# Mutating a nanobody against cytidine deaminase

The target is cytidine deaminase, an enzyme that converts cytidine to uridine.

Target sequence: MAIDLIRSAIEASQNAYVPYSHFPIGAAVKAKDGQIYQGCNIENASFGLTNCGERTAIFKAISEGQRDLEEIAIYGETQEPISPCGACRQVMAEFFEPTAQVTLAAKDGRTAKMTVGDLLPYSFLDLK

The site combines a helix face (Ile3, Ile6, Arg7, Ile10, Gln14), strand residues (Tyr75, Ala105, Ala106, Gly109, Arg110, Thr111) and polar loop residues (Glu77, Gln79, Glu80, Lys107, Asp108). The binder is a 118-residue nanobody. Both chains are numbered sequentially, without an antibody numbering scheme.

Starting nanobody: QVQLVESGGGLVRPGGSLRLSCAASGSIDDFGAMGWYRQAPGKQRELVARIFNFGVPLYADSVKGRFTISRDNAKNAVYLQMNSLKPEDTAVYYCNAYDLEEPGVEYWGQGTQVTVSS

In silico complex, binder last:
């Protein structure tokens, strides 16, 4: 159920390390076997070293041995849903099928649904 | 035109309980989320709890396990059950709601005082 994944993303956002932006983001990834992996954004004084909530969740799942990721939910403590950054979109394209569902949620209760393919239609995956 | 009216505040001893209510003049289905913020003297207003229209609650770390937010569609209201109250919970508590249709539009009640003291 998509509500359970959004709940997990909301829970994850509460652990965010955001002393620079003050902008908590949480994510939850559901694998084919039903397991859910949470992540939150982890900022760094060198902004290039910041790890977004989406990547944190994905990398956790992959490092635990998952290879079949089906769905991701992303919650931001924002007025309205916002899209993942380009780096996070590229990581998502690496590990999800283009048809995999992405749900974005914000503090106002709005949600936006799309696919991984919608986020990065000309991915680096086309390079040989 | 949307009005939020809080009730249930008061004076309690440490360890006591209170139940705050927030009644809305319009349907609460018109809001994407409703919740409670609080402001103690000399401090910034902070989130206490939020409940989304899809039924998921969110709590500040300081109140987890002690406070429970709920909504009642039949009574068109949101409640905050506050148990195991501490002096640090003393504040004015404000009901808040986010408009589902208009981004960035939010509504606030006038606040209800909660005082936890011996």
């Amino acid at each position: 159920m998509a509500i359970d994944l959004i709940r997990s993303a909301i829970e994850a956002s509460q652990n965010a390390y955001v002393p620079y932006s003050h902008f908590p983001i949480g994510a939850a990834v559901k694998a084919k076997d039903g397991q859910i992996y949470q992540g939150c954004n982890i900022e760094n004084a060198s902004f290039g070293l910041t790890n977004c909530g989406e990547r944190t969740a994905i990398f956790k799942a992959i490092s635990e041995g998952q290879r079949d990721l089906e769905e991701i939910a992303i919650y931001g403590e924002t007025q309205e849903p916002i899209s993942p950054c380009g780096a996070c979109r590229q990581v998502m394209a690496e590990f999800f099928e283009p048809t995999a569902q992405v749900t974005l949620a914000a503090k106002d209760g709005r949600t936006a649904k799309m696919t991984v393919g919608d986020l990065l239609p000309y991915s680096f995956l086309d390079l040989k | 035109q949307v009005q939020l009216v809080e009730s249930g505040g008061g004076l309690v001893r440490p360890g006591g309980s209170l139940r705050l209510s927030c009644a809305a003049s319009g349907s609460i289905d018109d809001f994407g989320a409703m919740g409670w913020y609080r402001q103690a003297p000399g401090k910034q207003r902070e989130l206490v709890a939020r409940i989304f229209n899809f039924g998921v609650p969110l709590y500040a770390d300081s109140v987890k396990g002690r406070f429970t937010i709920s909504r009642d569609n039949a009574k068109n209201a949101v409640y905050l059950q506050m148990n195991s109250l501490k002096p640090e919970d003393t504040a004015v508590y404000y009901c808040n709601a986010y408009d589902l249709e208009e981004p960035g539009v939010e509504y606030w009640g006038q606040g209800t005082q909660v005082t936890v003291s011996s």

None of these nanobodies has been made or tested, so every structure and binding effect is a prediction. In the starting model, CDR2 covers the target's helix and Tyr75, while CDR1 and CDR3 meet the stretch from Lys107 to Arg110. Each variant is built on and compared with the current lead, initially the starting design.

## G32R and D99E

With G32R in CDR1 and D99E in CDR3, predicted binding is much weaker. The binder's Gly32 only grazes target Asp108 and Gly109, whereas Arg32 lies against Asp108 and Arg110. Binder Asp99 makes a backbone hydrogen bond to Arg110, but Glu99 holds no steady contact, and binder Phe54 also loses its packing on target Gly109. The added bulk may disturb the fit along this stretch, though neither mutation can be blamed separately.

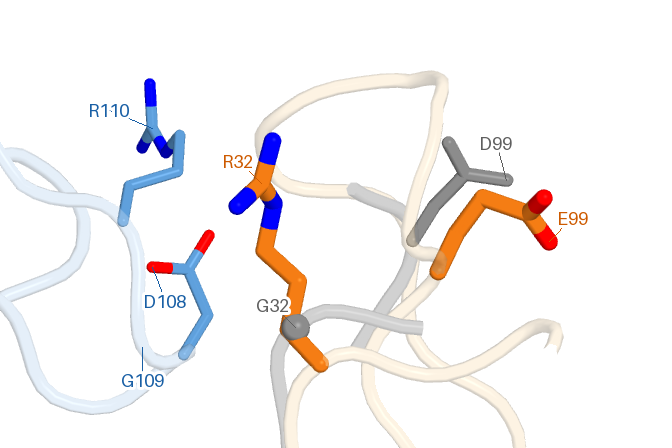
G32R and D99E near target Asp108, Gly109 and Arg110, with old side chains in gray, new ones in orange and target residues in blue. Only one of the repeated predictions is pictured each time, with dashes for its possible hydrogen bonds; the text counts only contacts that most of the models share.

## A33D and F52V

Pairing A33D in CDR1 with F52V in CDR2 is expected to reduce affinity sharply. No reliable pose emerges, so only the old contacts offer clues. The binder's Ala33 rests on target Asp108, where an aspartate would bring two negative charges together. Binder Phe52 spans target Ile10, Tyr75, Lys107 and Gly109, an area that valine is probably too small to cover.

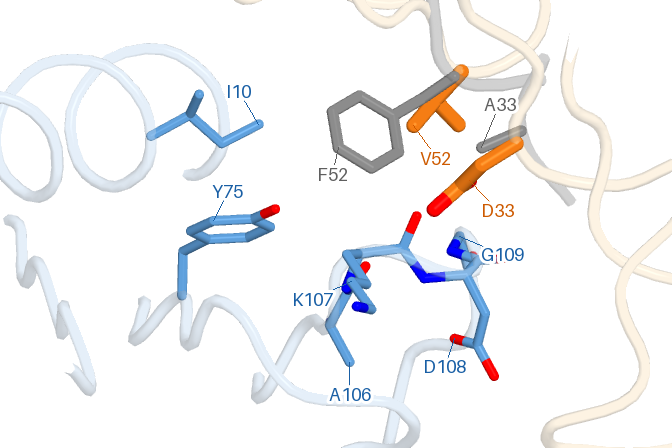
F52V and A33D, overlaid on the earlier pose, with target Ile10, Tyr75 and Ala106 through Gly109.

## G32S and V56A

The variant carrying G32S and V56A ranks far lower, and its placement on the target is uncertain. In the current lead, Val56 of CDR2 sits against Arg7 and Ile10 of the target helix, and alanine would shrink that nonpolar contact. Serine at binder position 32 adds little volume but restricts the backbone more than glycine does. Either effect could contribute.

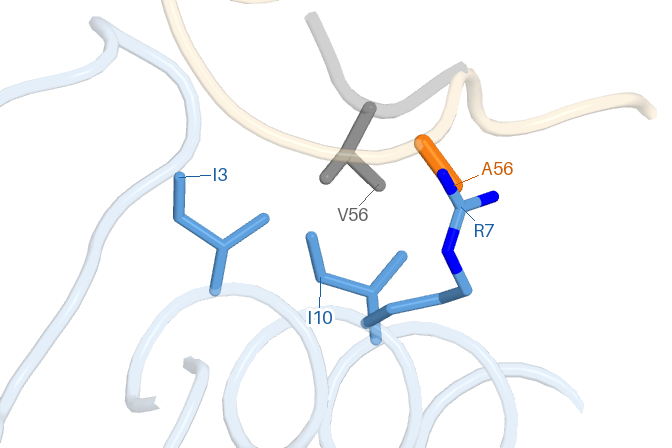
V56A, overlaid on the earlier pose, beside target Ile3, Arg7 and Ile10.

## N53Y

The CDR2 mutation N53Y is computed to be unfavorable. The binder's Asn53 only brushes target Gly109, and Tyr53 does the same. The larger ring finds no new partner, but the contacts do not explain the decline.

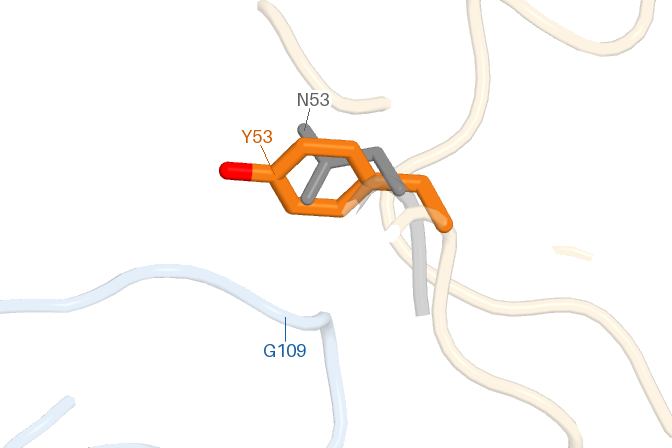
N53Y next to target Gly109.

## Y98Q

In CDR3, Y98Q is predicted to impair binding severely. The binder's Tyr98 lies against target Lys107 and Asp108, and with glutamine there the complex has no dependable pose. A flat ring offers a broad, rigid surface for a lysine's aliphatic stem, which a flexible amide may be unable to replace.

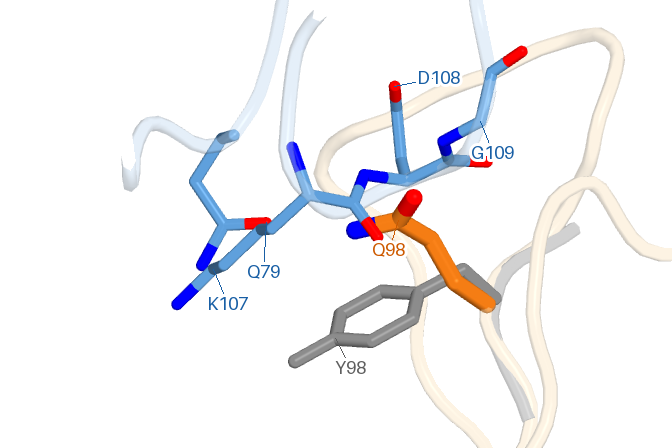
Y98Q, overlaid on the earlier pose, with target Gln79, Lys107, Asp108 and Gly109.

## V56Q and D99W

Combining V56Q and D99W gives far weaker predicted binding. This variant cannot be placed with confidence either. Glutamine would put a polar group where binder Val56 meets target Arg7 and Ile10. Tryptophan would add considerable bulk where binder Asp99 forms its backbone hydrogen bond to target Arg110. Their individual effects are unresolved, and the starting design remains the current lead.

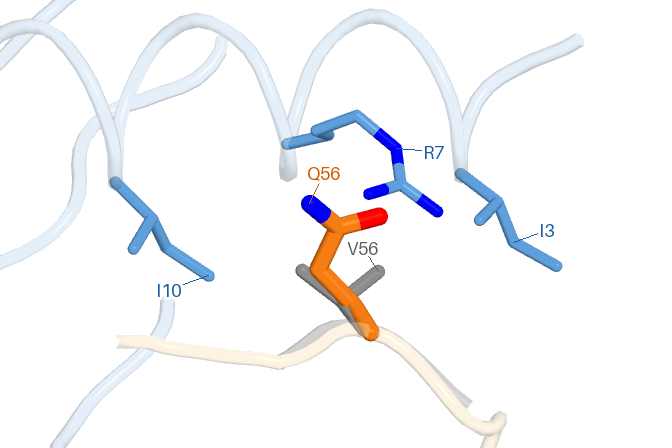
V56Q, overlaid on the earlier pose, near target Ile3, Arg7 and Ile10.

## P57D and Y59H

Together, the CDR2 mutations P57D and Y59H are expected to enhance affinity. The binder's Tyr59 has only a marginal contact with target Gln14, while His59 makes a backbone hydrogen bond to it. Asp57, like the proline before it, just skims target Arg7 and forms no salt bridge. Between them, binder Leu58 loses its packing on target Tyr75.

The pair may let this segment settle slightly differently against the helix, with the new hydrogen bond outweighing the lost contact. Neither mutation is isolated, and both carry forward into the current lead.

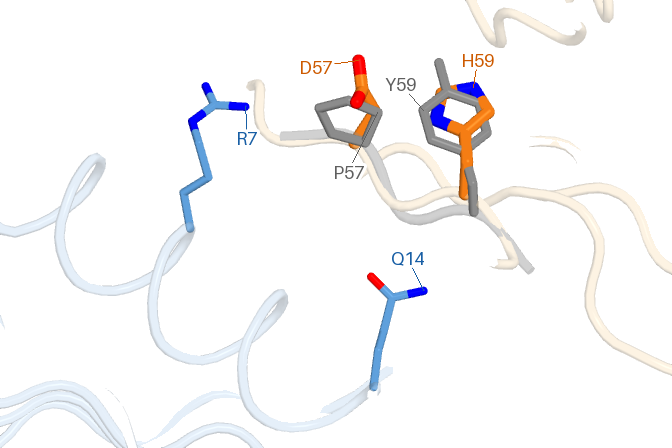
Y59H and P57D with target Arg7 and Gln14.

## R50Q and E106Q

R50Q in CDR2 with E106Q in CDR3 is computed to be strongly unfavorable. The binder's Arg50 hydrogen-bonds to target Tyr75, forms a salt bridge with Glu77 and leans on Lys107. Glutamine is shorter and neutral, so it cannot keep the salt bridge. Binder Glu106 makes only glancing contact with target Gln79. Losing the arginine is therefore the likelier cause, although the mutations are paired and the variant has no trustworthy pose.

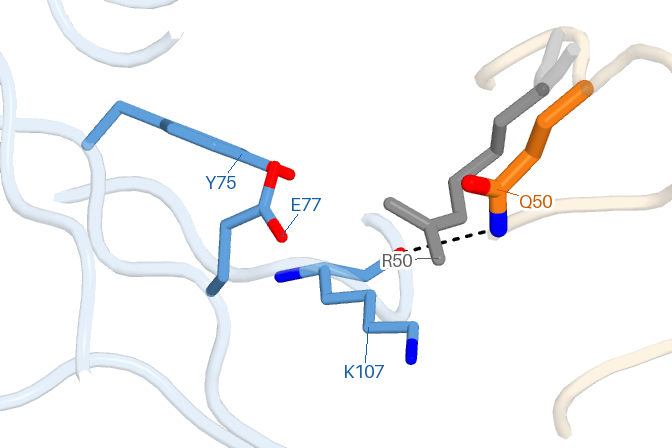
R50Q with target Tyr75, Glu77 and Lys107.

## F52D and H59I

Predicted binding is much weaker with F52D and H59I. The model settles on no clear arrangement. Aspartate would replace the binder's Phe52 ring with a small charged group beside target Ile10 and Tyr75, where shedding water should be costly. Isoleucine could in principle retain the backbone hydrogen bond from binder position 59 to target Gln14, but its branching might alter the local geometry. Both Phe52 replacements fit a need for a large nonpolar side chain, though each comes with a second mutation.

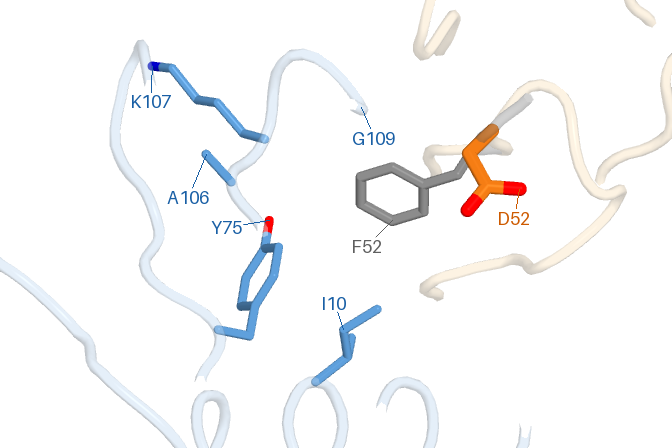
F52D, overlaid on the earlier pose, among target Ile10, Tyr75, Ala106, Lys107 and Gly109.

## G32D and A33I

The adjacent CDR1 mutations G32D and A33I are expected to reduce affinity greatly. The binder's Gly32 and Ala33 both face target Asp108, and their replacements yield no convincing pose. Aspartate could repel that carboxylate, while isoleucine could crowd a space that alanine already fills.

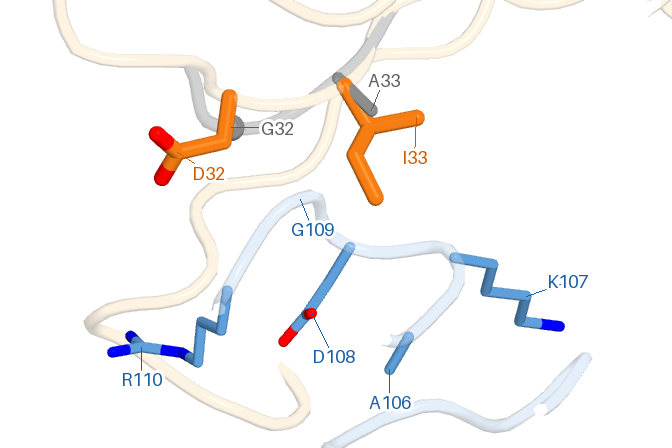
A33I and G32D, overlaid on the earlier pose, beside target Ala106 through Arg110.

## N53D and D99Q

With N53D and D99Q, the nanobody ranks lower. Binder position 53 stays on the fringe of target Gly109. Binder Asp99 only grazes target Arg110 in the current lead, and Gln99 does likewise, while neighboring Leu100 gains packing on that arginine. The contacts do not account for the loss. Moving a negative charge away from Arg110 and toward Asp108 is one possible reason.

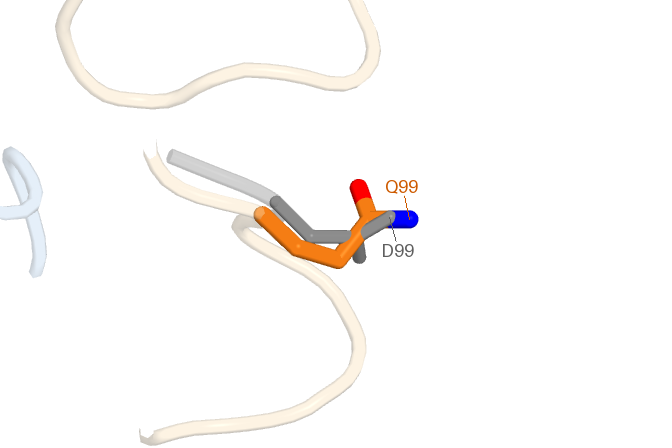
D99Q, with no target residue near enough to be drawn.

## F54Y

F54Y in CDR2 is predicted to improve binding. The binder's Phe54 now lies against target Ile6, Gly109 and Thr111. Tyr54 keeps these contacts and also reaches Ile3. No new hydrogen bond appears, so the benefit may come from a slightly longer aromatic side chain covering more of the helix. This variant becomes the current lead.

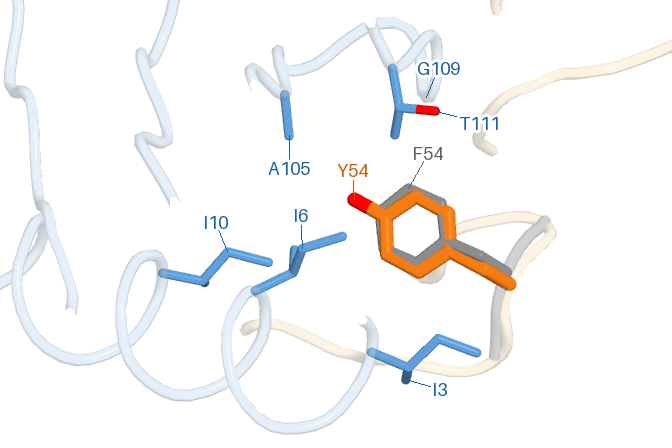
F54Y among target Ile3, Ile6, Ile10, Ala105, Gly109 and Thr111.

## L58M and Y98H

Adding L58M and Y98H makes predicted binding stronger. The binder's Met58 meets target Ile10 and Gln14 as leucine does, and His98 keeps the tyrosine's contacts with target Lys107 and Asp108. The only new feature is that binder Arg50 comes close to the like charge of Lys107, which would not be expected to help.

The contacts thus leave the gain unexplained, though flexible methionine or compact histidine may fit more closely. Histidine, unlike the earlier glutamine, preserves a flat ring at position 98. Both mutations join the current lead, with no way to divide the credit.

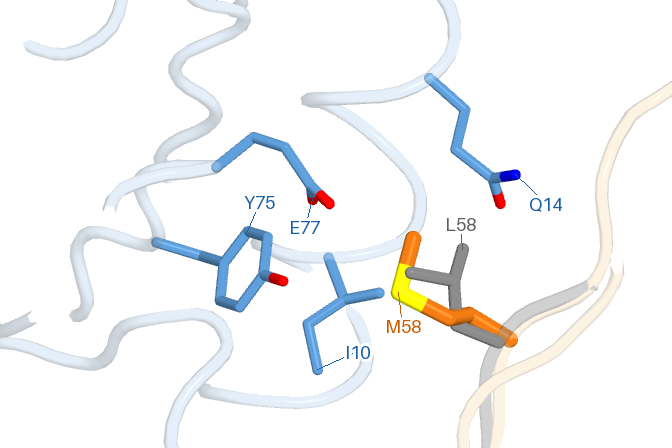
L58M with target Ile10, Gln14, Tyr75 and Glu77.

## G32L and N53R

G32L together with N53R is predicted to impair binding substantially. The binder's Leu32 presses on target Asp108, Gly109 and Arg110, far more contact than glycine makes, while Arg53 gives up the light touch of Asn53 on Gly109. Binder Phe52 gains packing on Asp108, and Arg50 is no longer close to the charge of Lys107. These apparent gains do not translate into a better rank. Leucine may nudge the nanobody out of its preferred fit, or arginine may be poorly tolerated at position 53.

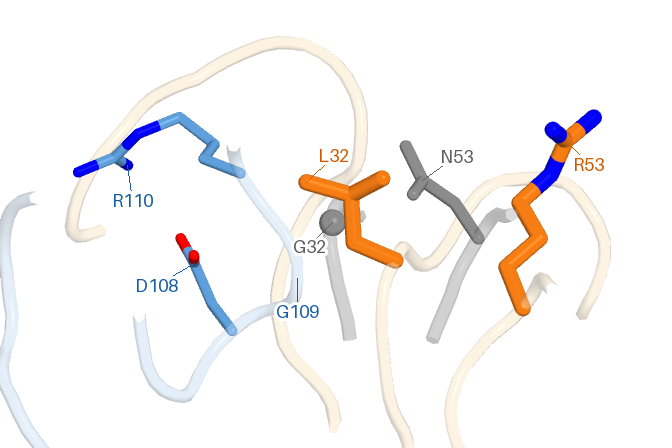
G32L and N53R near target Asp108, Gly109 and Arg110.

## G104K

G104K in CDR3 leaves predicted binding essentially unchanged. The binder's Gly104 skims target Gln79, and Lys104 also brushes Glu80 without forming a salt bridge. An exposed, mobile lysine probably gains little from a nearby opposite charge. The mutation is not carried forward.

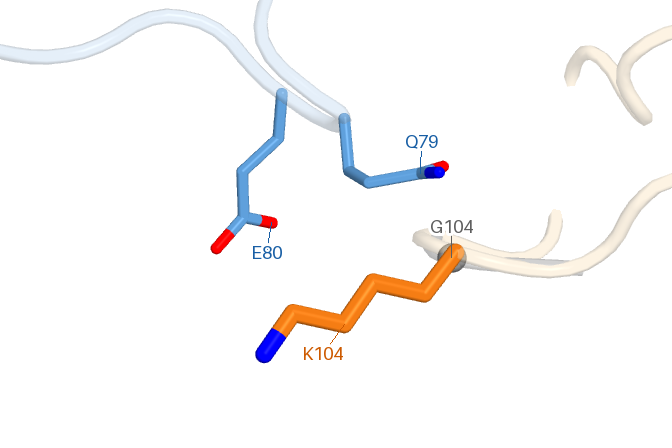
G104K beside target Gln79 and Glu80.

## What the predictions favor at this site

The best design carries F54Y, P57D, L58M, Y59H and Y98H. It ranks far higher than the starting nanobody, and its interface is modelled with confidence.

Final nanobody: QVQLVESGGGLVRPGGSLRLSCAASGSIDDFGAMGWYRQAPGKQRELVARIFNYGVDMHADSVKGRFTISRDNAKNAVYLQMNSLKPEDTAVYYCNAHDLEEPGVEYWGQGTQVTVSS

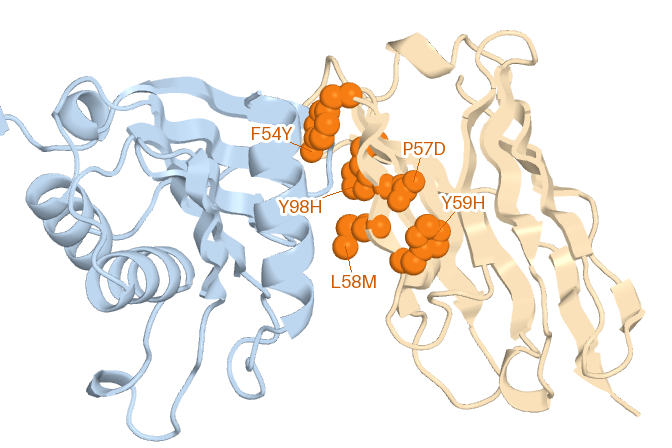
The final complex, with the target in pale blue, the binder in pale orange and side chains that differ from the start as orange spheres.

The predictions favor an aromatic and nonpolar CDR2 surface. Binder Phe52 covers target Ile10, Tyr75, Lys107 and Gly109, flanked by Val56 on Arg7 and Met58 on Ile10 and Gln14. Tyr54 rests on Ile6 and Gly109; its contacts with Ile3 and Thr111 do not persist in the final model, so they are less certain.

Polar contacts surround this core. Binder Arg50 supplies a long, positive side chain for target Glu77 and Tyr75. His59, favored together with Asp57, makes a backbone hydrogen bond to target Gln14, which framework Lys64 also engages. In CDR3, a flat ring at position 98 appears to suit target Lys107 and Asp108. Binder Leu100 forms a backbone hydrogen bond to target Arg110, Pro103 rests against that arginine, and Glu106 hydrogen-bonds to target Gln79.

The predictions also favor keeping binder Gly32 and Ala33 small beside target Asp108, and leaving Asn53 and Asp99 alone. They argue against shrinking Phe52 or Val56, making either polar, neutralizing Arg50 or removing the ring at position 98. Apart from N53Y and Y98Q, these cautions rest on paired mutations, so they are less firm for any single position.